# Sequence changes in a minibinder against a MazG-like domain

The target is a bacterial NTP pyrophosphohydrolase MazG-like domain-containing protein.

Target sequence: MQIQDYQNWVREFYQTQGWYRYNPFIRVNFLSEEVGEVARAVRAIEIGRDRPDETEASCQEKRACLIEELGDVLDNLFILADKYDISIEEVIEKHQAKFIKRYVKDE

Starting binder sequence: SNLSPEQIVVRIAAGMNLSLGLAADPERRKAIREAYRKLADEAEAYVRRQFGENEQAEELFAMMRRRLDRFEEEDEAAAQ

Backbone model:
């Protein structure tokens, strides 16, 4: 699956679920929530137990949790971009071109 | 700088979400939740005073308070 295909799919999915209608500030707020969940998932992997009385999660469960939260972040980023008619393809192309110009090509 | 009412709320909520994502200690988590609830009240009063009624900011404050409620419920359940 190409990354642009996923942006198109998640737009349609969010429209079907009634989640596309949120204004951009609310969408950014959802993004910040999912970034917080990524932080929690990373903490669980790197620092150990979430709480003293919690049974340890397996390495695979912790990895699966991080994968899930990264997906939620991607969804919110892709929807936010879509609301401004910005394709993720364009974002990646411009971002990579910026790095090449600043750090690779020396004139 | 001249932040809009919506930007003020989102900025505070982002700090809250990151802080509670990173903190594991129950007593520290409780202190953070209490601090952000107080900050939400103070920020809402400030926003109303400076900008008047703003429906989007009110919705964002409501979202922030609901998020704090969920954190509190999860933390209390974990303590039992």
């Amino acid at each position: 699956m190409q990354i642009q295909d996923y942006q198109n799919w998640v737009r349609e999915f969010y429209q079907t679920q009634g989640w596309y209608r949120y204004n951009p500030f609310i969408r950014v707020n959802f993004l910040s929530e999912e970034v917080g969940e990524v932080a929690r998932a990373v903490r669980a992997i790197e620092i150990g137990r979430d709480r003293p009385d919690e049974t340890e999660a397996s390495c695979q469960e912790k990895r699966a949790c991080l994968i899930e939260e990264l997906g939620d972040v991607l969804d919110n980023l892709f929807i936010l971009a879509d609301k401004y008619d910005i394709s993720i393809e364009e974002v990646i192309e411009k971002h990579q071109a910026k790095f090449i110009k600043r750090y690779v090509k020396d004139e | 700088s001249n932040l809009s009412p919506e930007q003020i709320v989102v900025r505070i909520a982002a700090g809250m979400n990151l802080s509670l994502g990173l903190a594991a200690d129950p007593e520290r988590r409780k202190a953070i939740r209490e601090a952000y609830r107080k900050l939400a009240d103070e920020a809402e009063a400030y926003v109303r005073r400076q900008f008047g009624e703003n429906e989007q900011a009110e919705e964002l404050f409501a979202m922030m308070r609901r998020r704090l409620d969920r954190f509190e419920e999860e933390d209390e359940a974990a303590a039992q």

Nothing here rests on binding measurements; every structure and every effect is predicted.

1. The first variant is L18N + E59P. Binder L18, in helix 1, grazes target A39, and E59, in helix 3, lies against target I26. Here the pair lowers predicted binding, and the starting design remains the current lead. The variant cannot be placed reliably on the target. Proline may disturb helix 3, and asparagine gives up a nonpolar surface, so either change could be responsible.

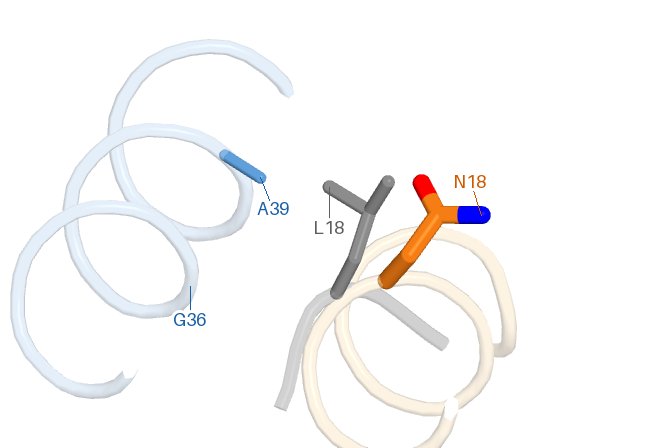
L18N near target G36 and A39, overlaid on the earlier design's pose, with the old side chain gray, the new one orange and target residues blue. Dashes in these pictures mark polar contacts in a single prediction; the description keeps to bonds found in a majority of the models.

2. L60I + M63V changes two binder residues in helix 3. L60 rests against target F25, I26 and N29, and M63 against I26, N29 and F30. The computed verdict is destabilizing for binding, and the pair is set aside. No dependable pose emerges. Both replacements are hydrophobic but branch close to the backbone, and valine is much shorter than methionine, so they may fit this patch poorly.

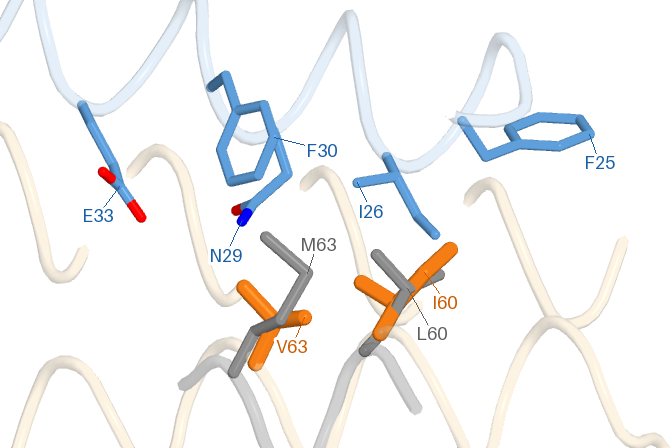
L60I and M63V beside target F25, I26, N29, F30 and E33.

3. In V10I + Q56T, binder V10 in helix 1 sits against target F25, while Q56 in helix 3 only brushes target N23 and F25. Against the current lead, this variant likely wins on binding by a wide margin, and both changes are carried forward. I10 keeps F25 and reaches target V28 as well. T56 hydrogen-bonds to N23 and lies against F25, while binder Q7 loosens its contact with that ring. Extra nonpolar coverage and a new hydrogen bond are plausible reasons, though their shares cannot be separated.

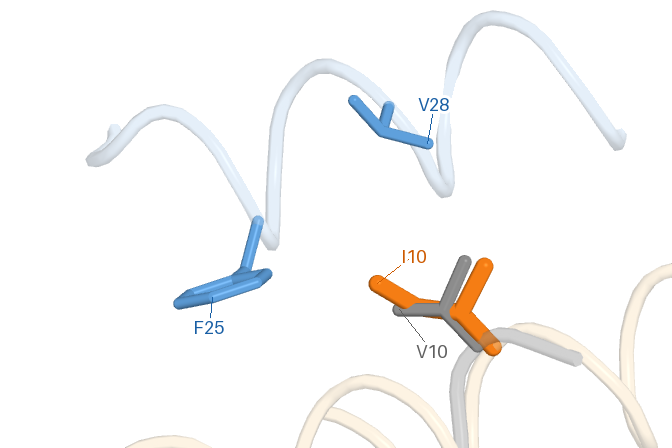
V10I with target F25 and V28.

4. Next comes I10Y + L18H, both in binder helix 1. I10 covers target F25 and V28, and L18 lightly contacts target G36 and A39. Once these changes are adopted, the binder is expected to bind much more loosely, so the lead keeps its isoleucine and leucine. The binding mode becomes uncertain. Tyrosine may be too bulky for the space beside F25, and histidine brings a polar ring to a nonpolar spot.

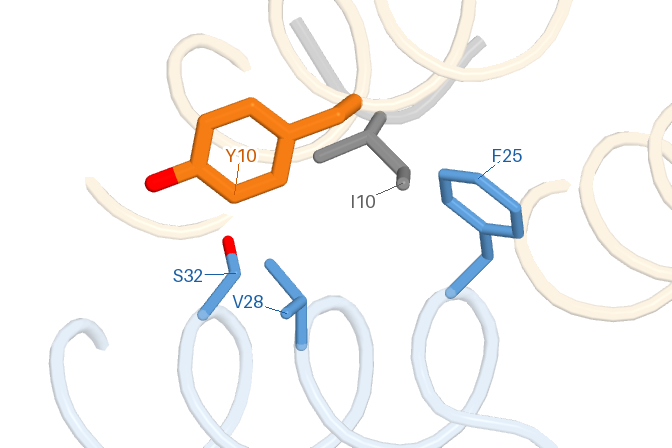
I10Y near target F25, V28 and S32.

5. Q7K + N17K + E59V alters three binder positions. Q7 skims target F25, N17 hydrogen-bonds to target S32 and lies against S32 and E33, and E59 contacts target I26. With all three present, the modelled hold on the target loosens sharply, and the variant is dropped. There is no trustworthy pose to inspect. Lysine might seem a good partner for E33, but it is unlikely to reproduce asparagine's short-range bond to S32. That is one candidate explanation among the three changes.

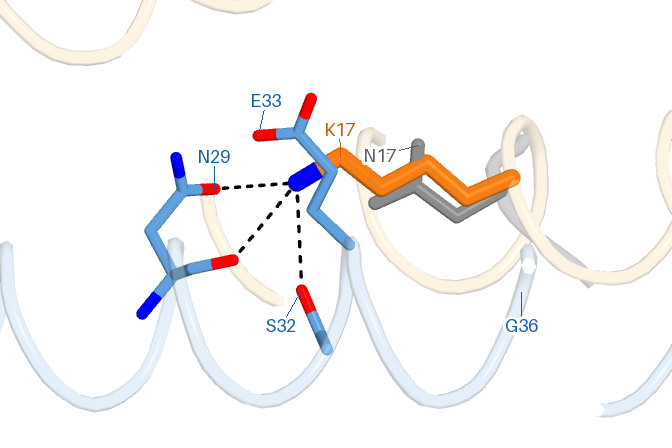
N17K among target N29, S32, E33 and G36.

6. R67Y is a single change in binder helix 3. R67 forms a salt bridge with target E37, lies along target E33 and hydrogen-bonds to its backbone. Here the change keeps predicted binding about steady, and the lead retains arginine. Y67 still covers E33 and now hydrogen-bonds to E37. Elsewhere, binder F71 meets target R40, binder L22 loses its backbone bond to target R43, and binder T56 trades target F25 for I26. The salt bridge seems replaceable when another hydrogen-bond donor serves E37.

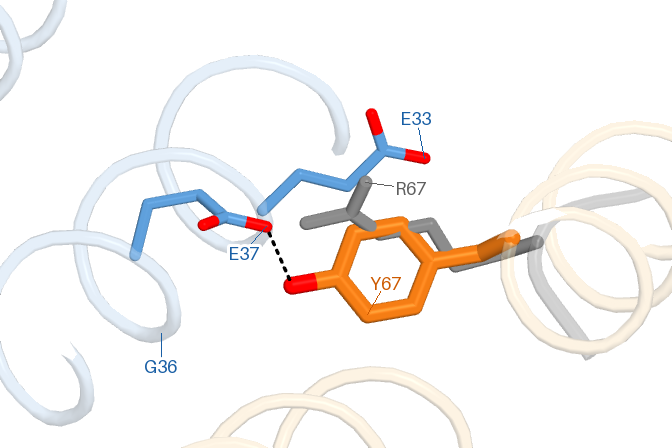
R67Y with target E33, G36 and E37.

7. The variant L18N + L22I + E59N touches binder helices 1 and 3. L18 grazes target G36 and A39, L22 contacts A39 and bonds through its backbone to target R43, and E59 meets target I26. The combination is computed to be strongly destabilizing for binding and is not kept. Its position on the target is unresolved. L18N has now appeared in two losing variants, which hints at a need for leucine, although isoleucine could also distort the end of helix 1.

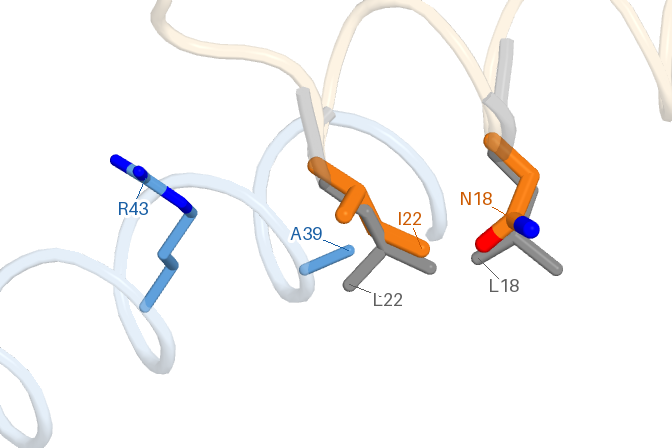
L22I and L18N near target A39 and R43.

8. In Q7D + A23V + M63R, binder Q7 makes a glancing contact with target F25, as binder A23, in the loop after helix 1, does with target R43. M63 lies across target I26, N29 and F30. Against the current lead, the variant likely loses heavily on binding, and the lead stands. No convincing complex is obtained. Putting a charged arginine against I26 and F30 is the most obvious suspect, but it is not tested alone.

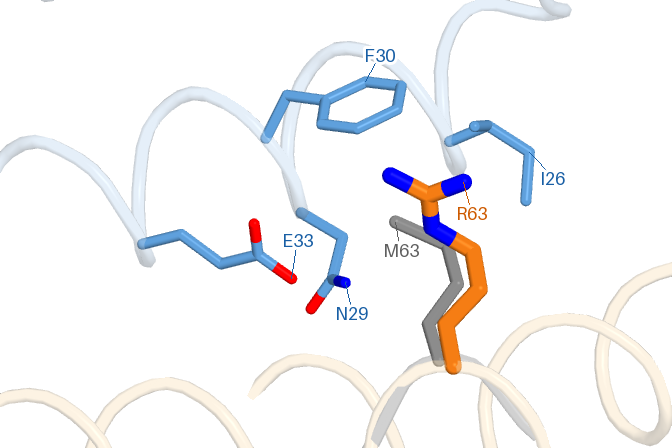
M63R overlaid on the earlier design's pose, with target I26, N29, F30 and E33.

9. A23V + T56D pairs a loop change with one in helix 3. Binder A23 just reaches target R43, and T56 hydrogen-bonds to target N23 while touching F25. With this pair adopted, the binder is predicted to bind more loosely, so neither change goes forward. V23 still only brushes R43, and D56 keeps the bond to N23 but loses F25. The hydrogen bond alone apparently does not secure the earlier gain. A charge beside the nonpolar patch may be costly, or valine may strain the loop.

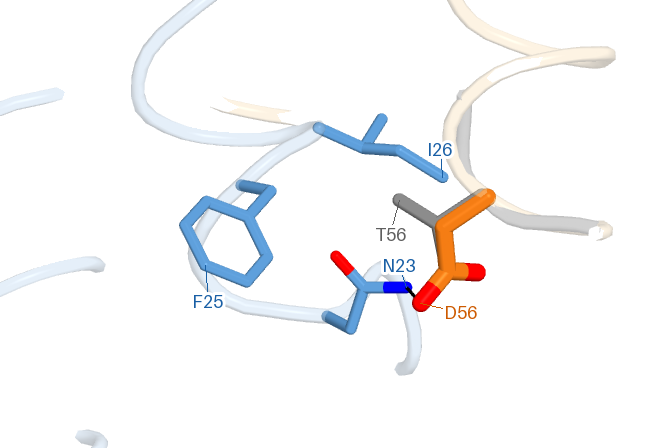
T56D beside target N23, F25 and I26.

10. A14D + L18M + L20I changes three residues of binder helix 1, each with only a light contact: A14 with target S32, L18 with G36 and A39, and L20 with R43. When all three are present, the predicted hold weakens greatly, and the variant is discarded. The binder no longer settles into a credible pose. A light contact need not mean spare room, and aspartate in place of a small alanine may crowd the interface or bury a charge.

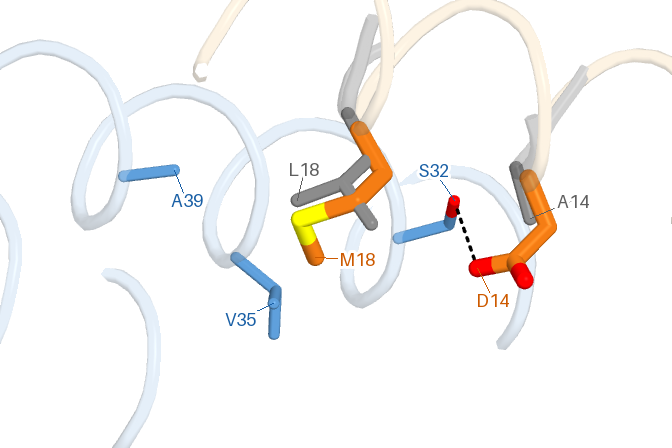
L18M and A14D near target S32, V35 and A39.

11. E27G removes a side chain in binder helix 2 that has no consistent contact with the target. Here the change leaves computed binding about level, and it is not taken up. G27 makes no steady contact either, and binder T56 slips off target F25. The glutamate appears to contribute little, and that particular T56 contact seems dispensable.

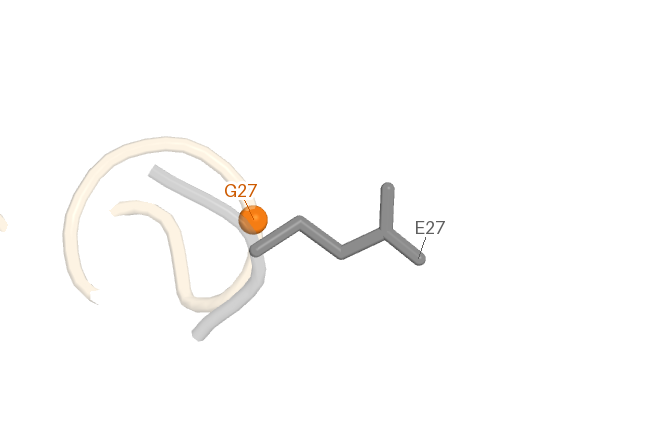
E27G, with no target residue close enough to be drawn.

12. The next variant is L20M + M63S + F71R. Binder L20 skims target R43, M63 covers target I26, N29 and F30, and F71 in helix 3 grazes target E37. The prediction is strongly destabilizing for binding, and the lead is unchanged. The pose is too uncertain to show whether R71 pairs with E37. Serine would leave much of methionine's patch uncovered. That fits the other losses involving position 63, though each includes additional changes.

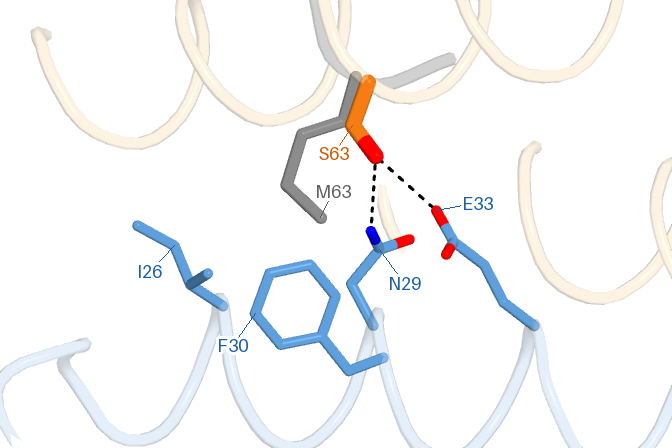
M63S with target I26, N29, F30 and E33.

13. L22A + L60E replaces two binder leucines. L22 contacts target A39 and makes a backbone hydrogen bond to R43, while L60 sits on target F25, I26 and N29. Relative to the current lead, this pair likely loses a great deal of binding, and it is rejected. No reliable arrangement is found. Alanine could in principle keep the backbone bond but offers less surface to A39, and glutamate would push a charge against a largely hydrophobic site.

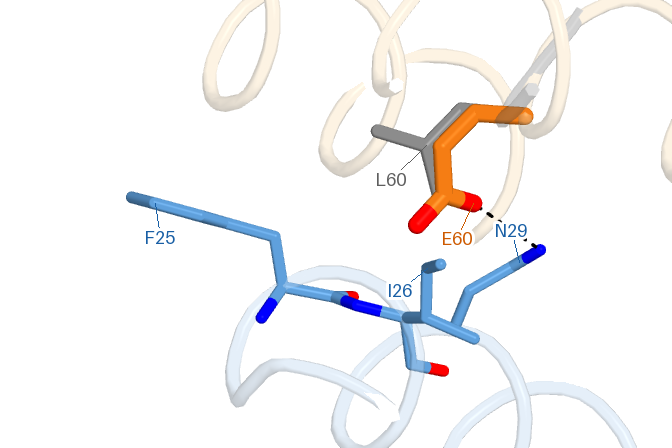
L60E facing target F25, I26 and N29.

14. Q7W + L60H puts rings at two binder positions around target F25. Q7 only brushes that residue, whereas L60 lies against it and against target I26 and N29. Once both rings are in, the binder is modelled as binding far more loosely, and the lead stays as it is. The complex is poorly defined. Any benefit of tryptophan near F25 may be outweighed by its bulk, or by histidine's flat, polar ring replacing leucine.

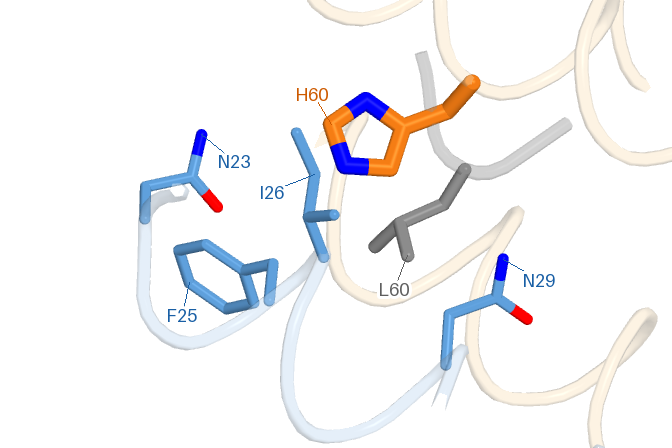
L60H near target N23, F25, I26 and N29.

15. L60S changes only the binder leucine that contacts target F25, I26 and N29. With serine present, the hold on the target is expected to loosen greatly, so L60 stays. The variant has no well-supported pose. This time the loss belongs to position 60 alone. Together with the variants carrying isoleucine, glutamate and histidine, it suggests that the site needs a hydrophobic side chain and may be particular about leucine's shape.

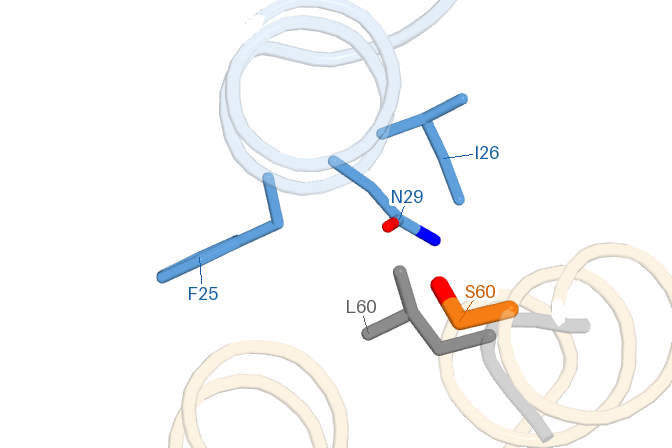
L60S with target F25, I26 and N29.

16. A23Y enlarges the binder loop residue that lightly touches target R43. Here the change raises predicted binding, and the variant becomes the current lead. Y23 still has only a marginal contact with R43, while binder T56 shifts from target F25 to I26. The contacts do not explain the gain well. An effect on the loop's conformation is possible.

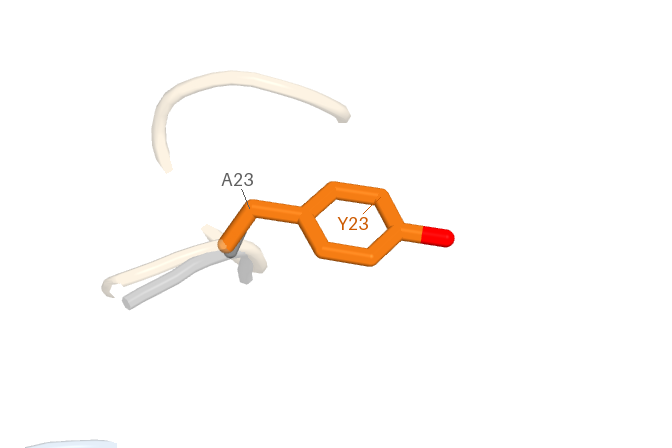
A23Y, with no target residue near enough to be drawn.

17. E59V is now tried alone, at the binder helix 3 position that lies against target I26. The computed verdict is roughly neutral for binding, and the lead keeps E59. Valine maintains the I26 contact, while binder T56 loses its own. The nonpolar part of glutamate may already serve about as well as valine. This also suggests that the lysines, one or both, account for the loss in variant 5.

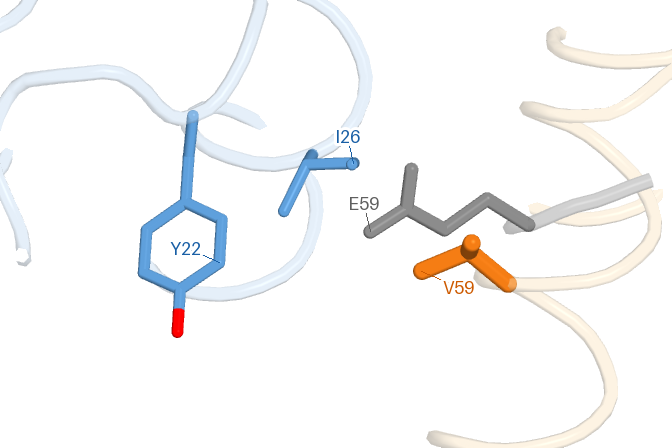
E59V beside target Y22 and I26.

18. In E27G + A45P + E59V, binder E27 and A45 both lie in helix 2 with no lasting target contact, and E59 touches target I26. Against the current lead, the trio likely wins on binding, and all three changes are carried forward. V59 keeps I26, and G27 and P45 remain away from the target. The new contacts involve target R51, in a loop: binder P26 rests against it and binder D75 forms a salt bridge, although binder R29 brings a like charge close. Glycine and proline may reshape helix 2 enough to allow this. E27G and E59V were each about neutral alone, but A45P is never isolated, so it cannot be given the credit.

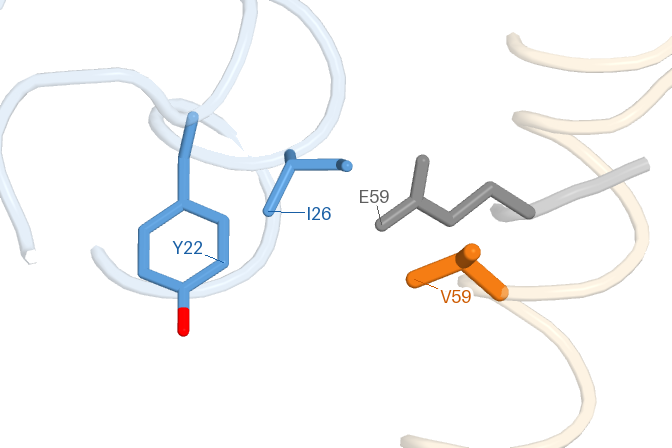
E59V with target Y22 and I26.

19. A13N changes a binder helix 1 residue that grazes target N29 and S32. With it adopted, the binder is predicted to bind about as before, and the lead keeps alanine. N13 makes fuller contact with N29, but binder P26 and R29 move away from target R51, and binder T56 leaves target I26. These small gains and losses may offset one another.

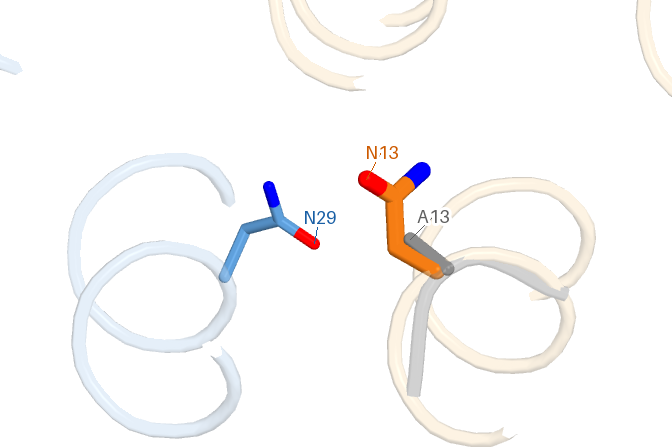
A13N next to target N29.

The best design overall is variant 18, which carries V10I + A23Y + E27G + A45P + Q56T + E59V. It is predicted to bind far better than the starting design, with a confidently modelled interface.

Final binder sequence: SNLSPEQIVIRIAAGMNLSLGLYADPGRRKAIREAYRKLADEAEPYVRRQFGENETAEVLFAMMRRRLDRFEEEDEAAAQ

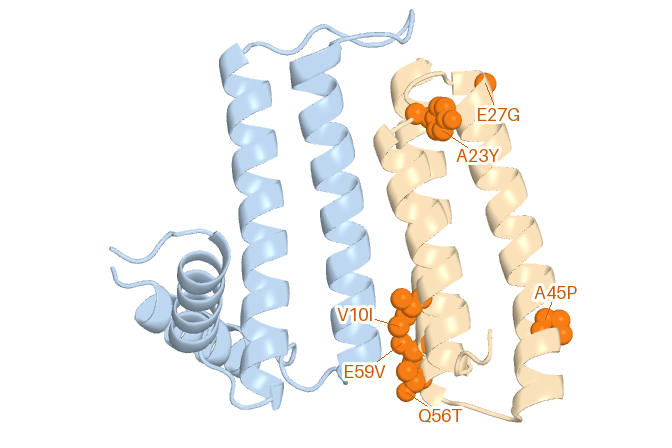
The whole final complex, with the target pale blue, the binder pale orange and side chains that differ from the start shown as orange spheres.

For this target, the predictions favor well-fitted nonpolar side chains over the helical patch around target F25, I26, N29 and F30. Binder L60 has the clearest support, since serine alone there causes a large predicted loss. Long, flexible M63 beside it and I10 against target F25 are also favored, though that evidence comes from combined changes. At the rim, they favor a small, uncharged hydrogen-bonding residue, T56, facing target N23, while binder position 59 accepts glutamate or valine against target I26.

Further along, the favored design keeps binder N17 for target S32 and a hydrogen-bond donor at position 67, arginine or tyrosine, for target E37. Target R43 is met by the backbone of binder G21 and L22, and target R51 by binder A24, P26 and the acidic D75. Tyrosine at binder position 23 and the G27, P45 and V59 combination are favored too, probably through indirect effects.

The predictions argue against small polar or charged residues at binder positions 60 and 63. More tentatively, they disfavor a bulky ring at 10, lysine at 17, aspartate at 14 or 56, proline at 59, and replacing the leucines at 18, 20 and 22.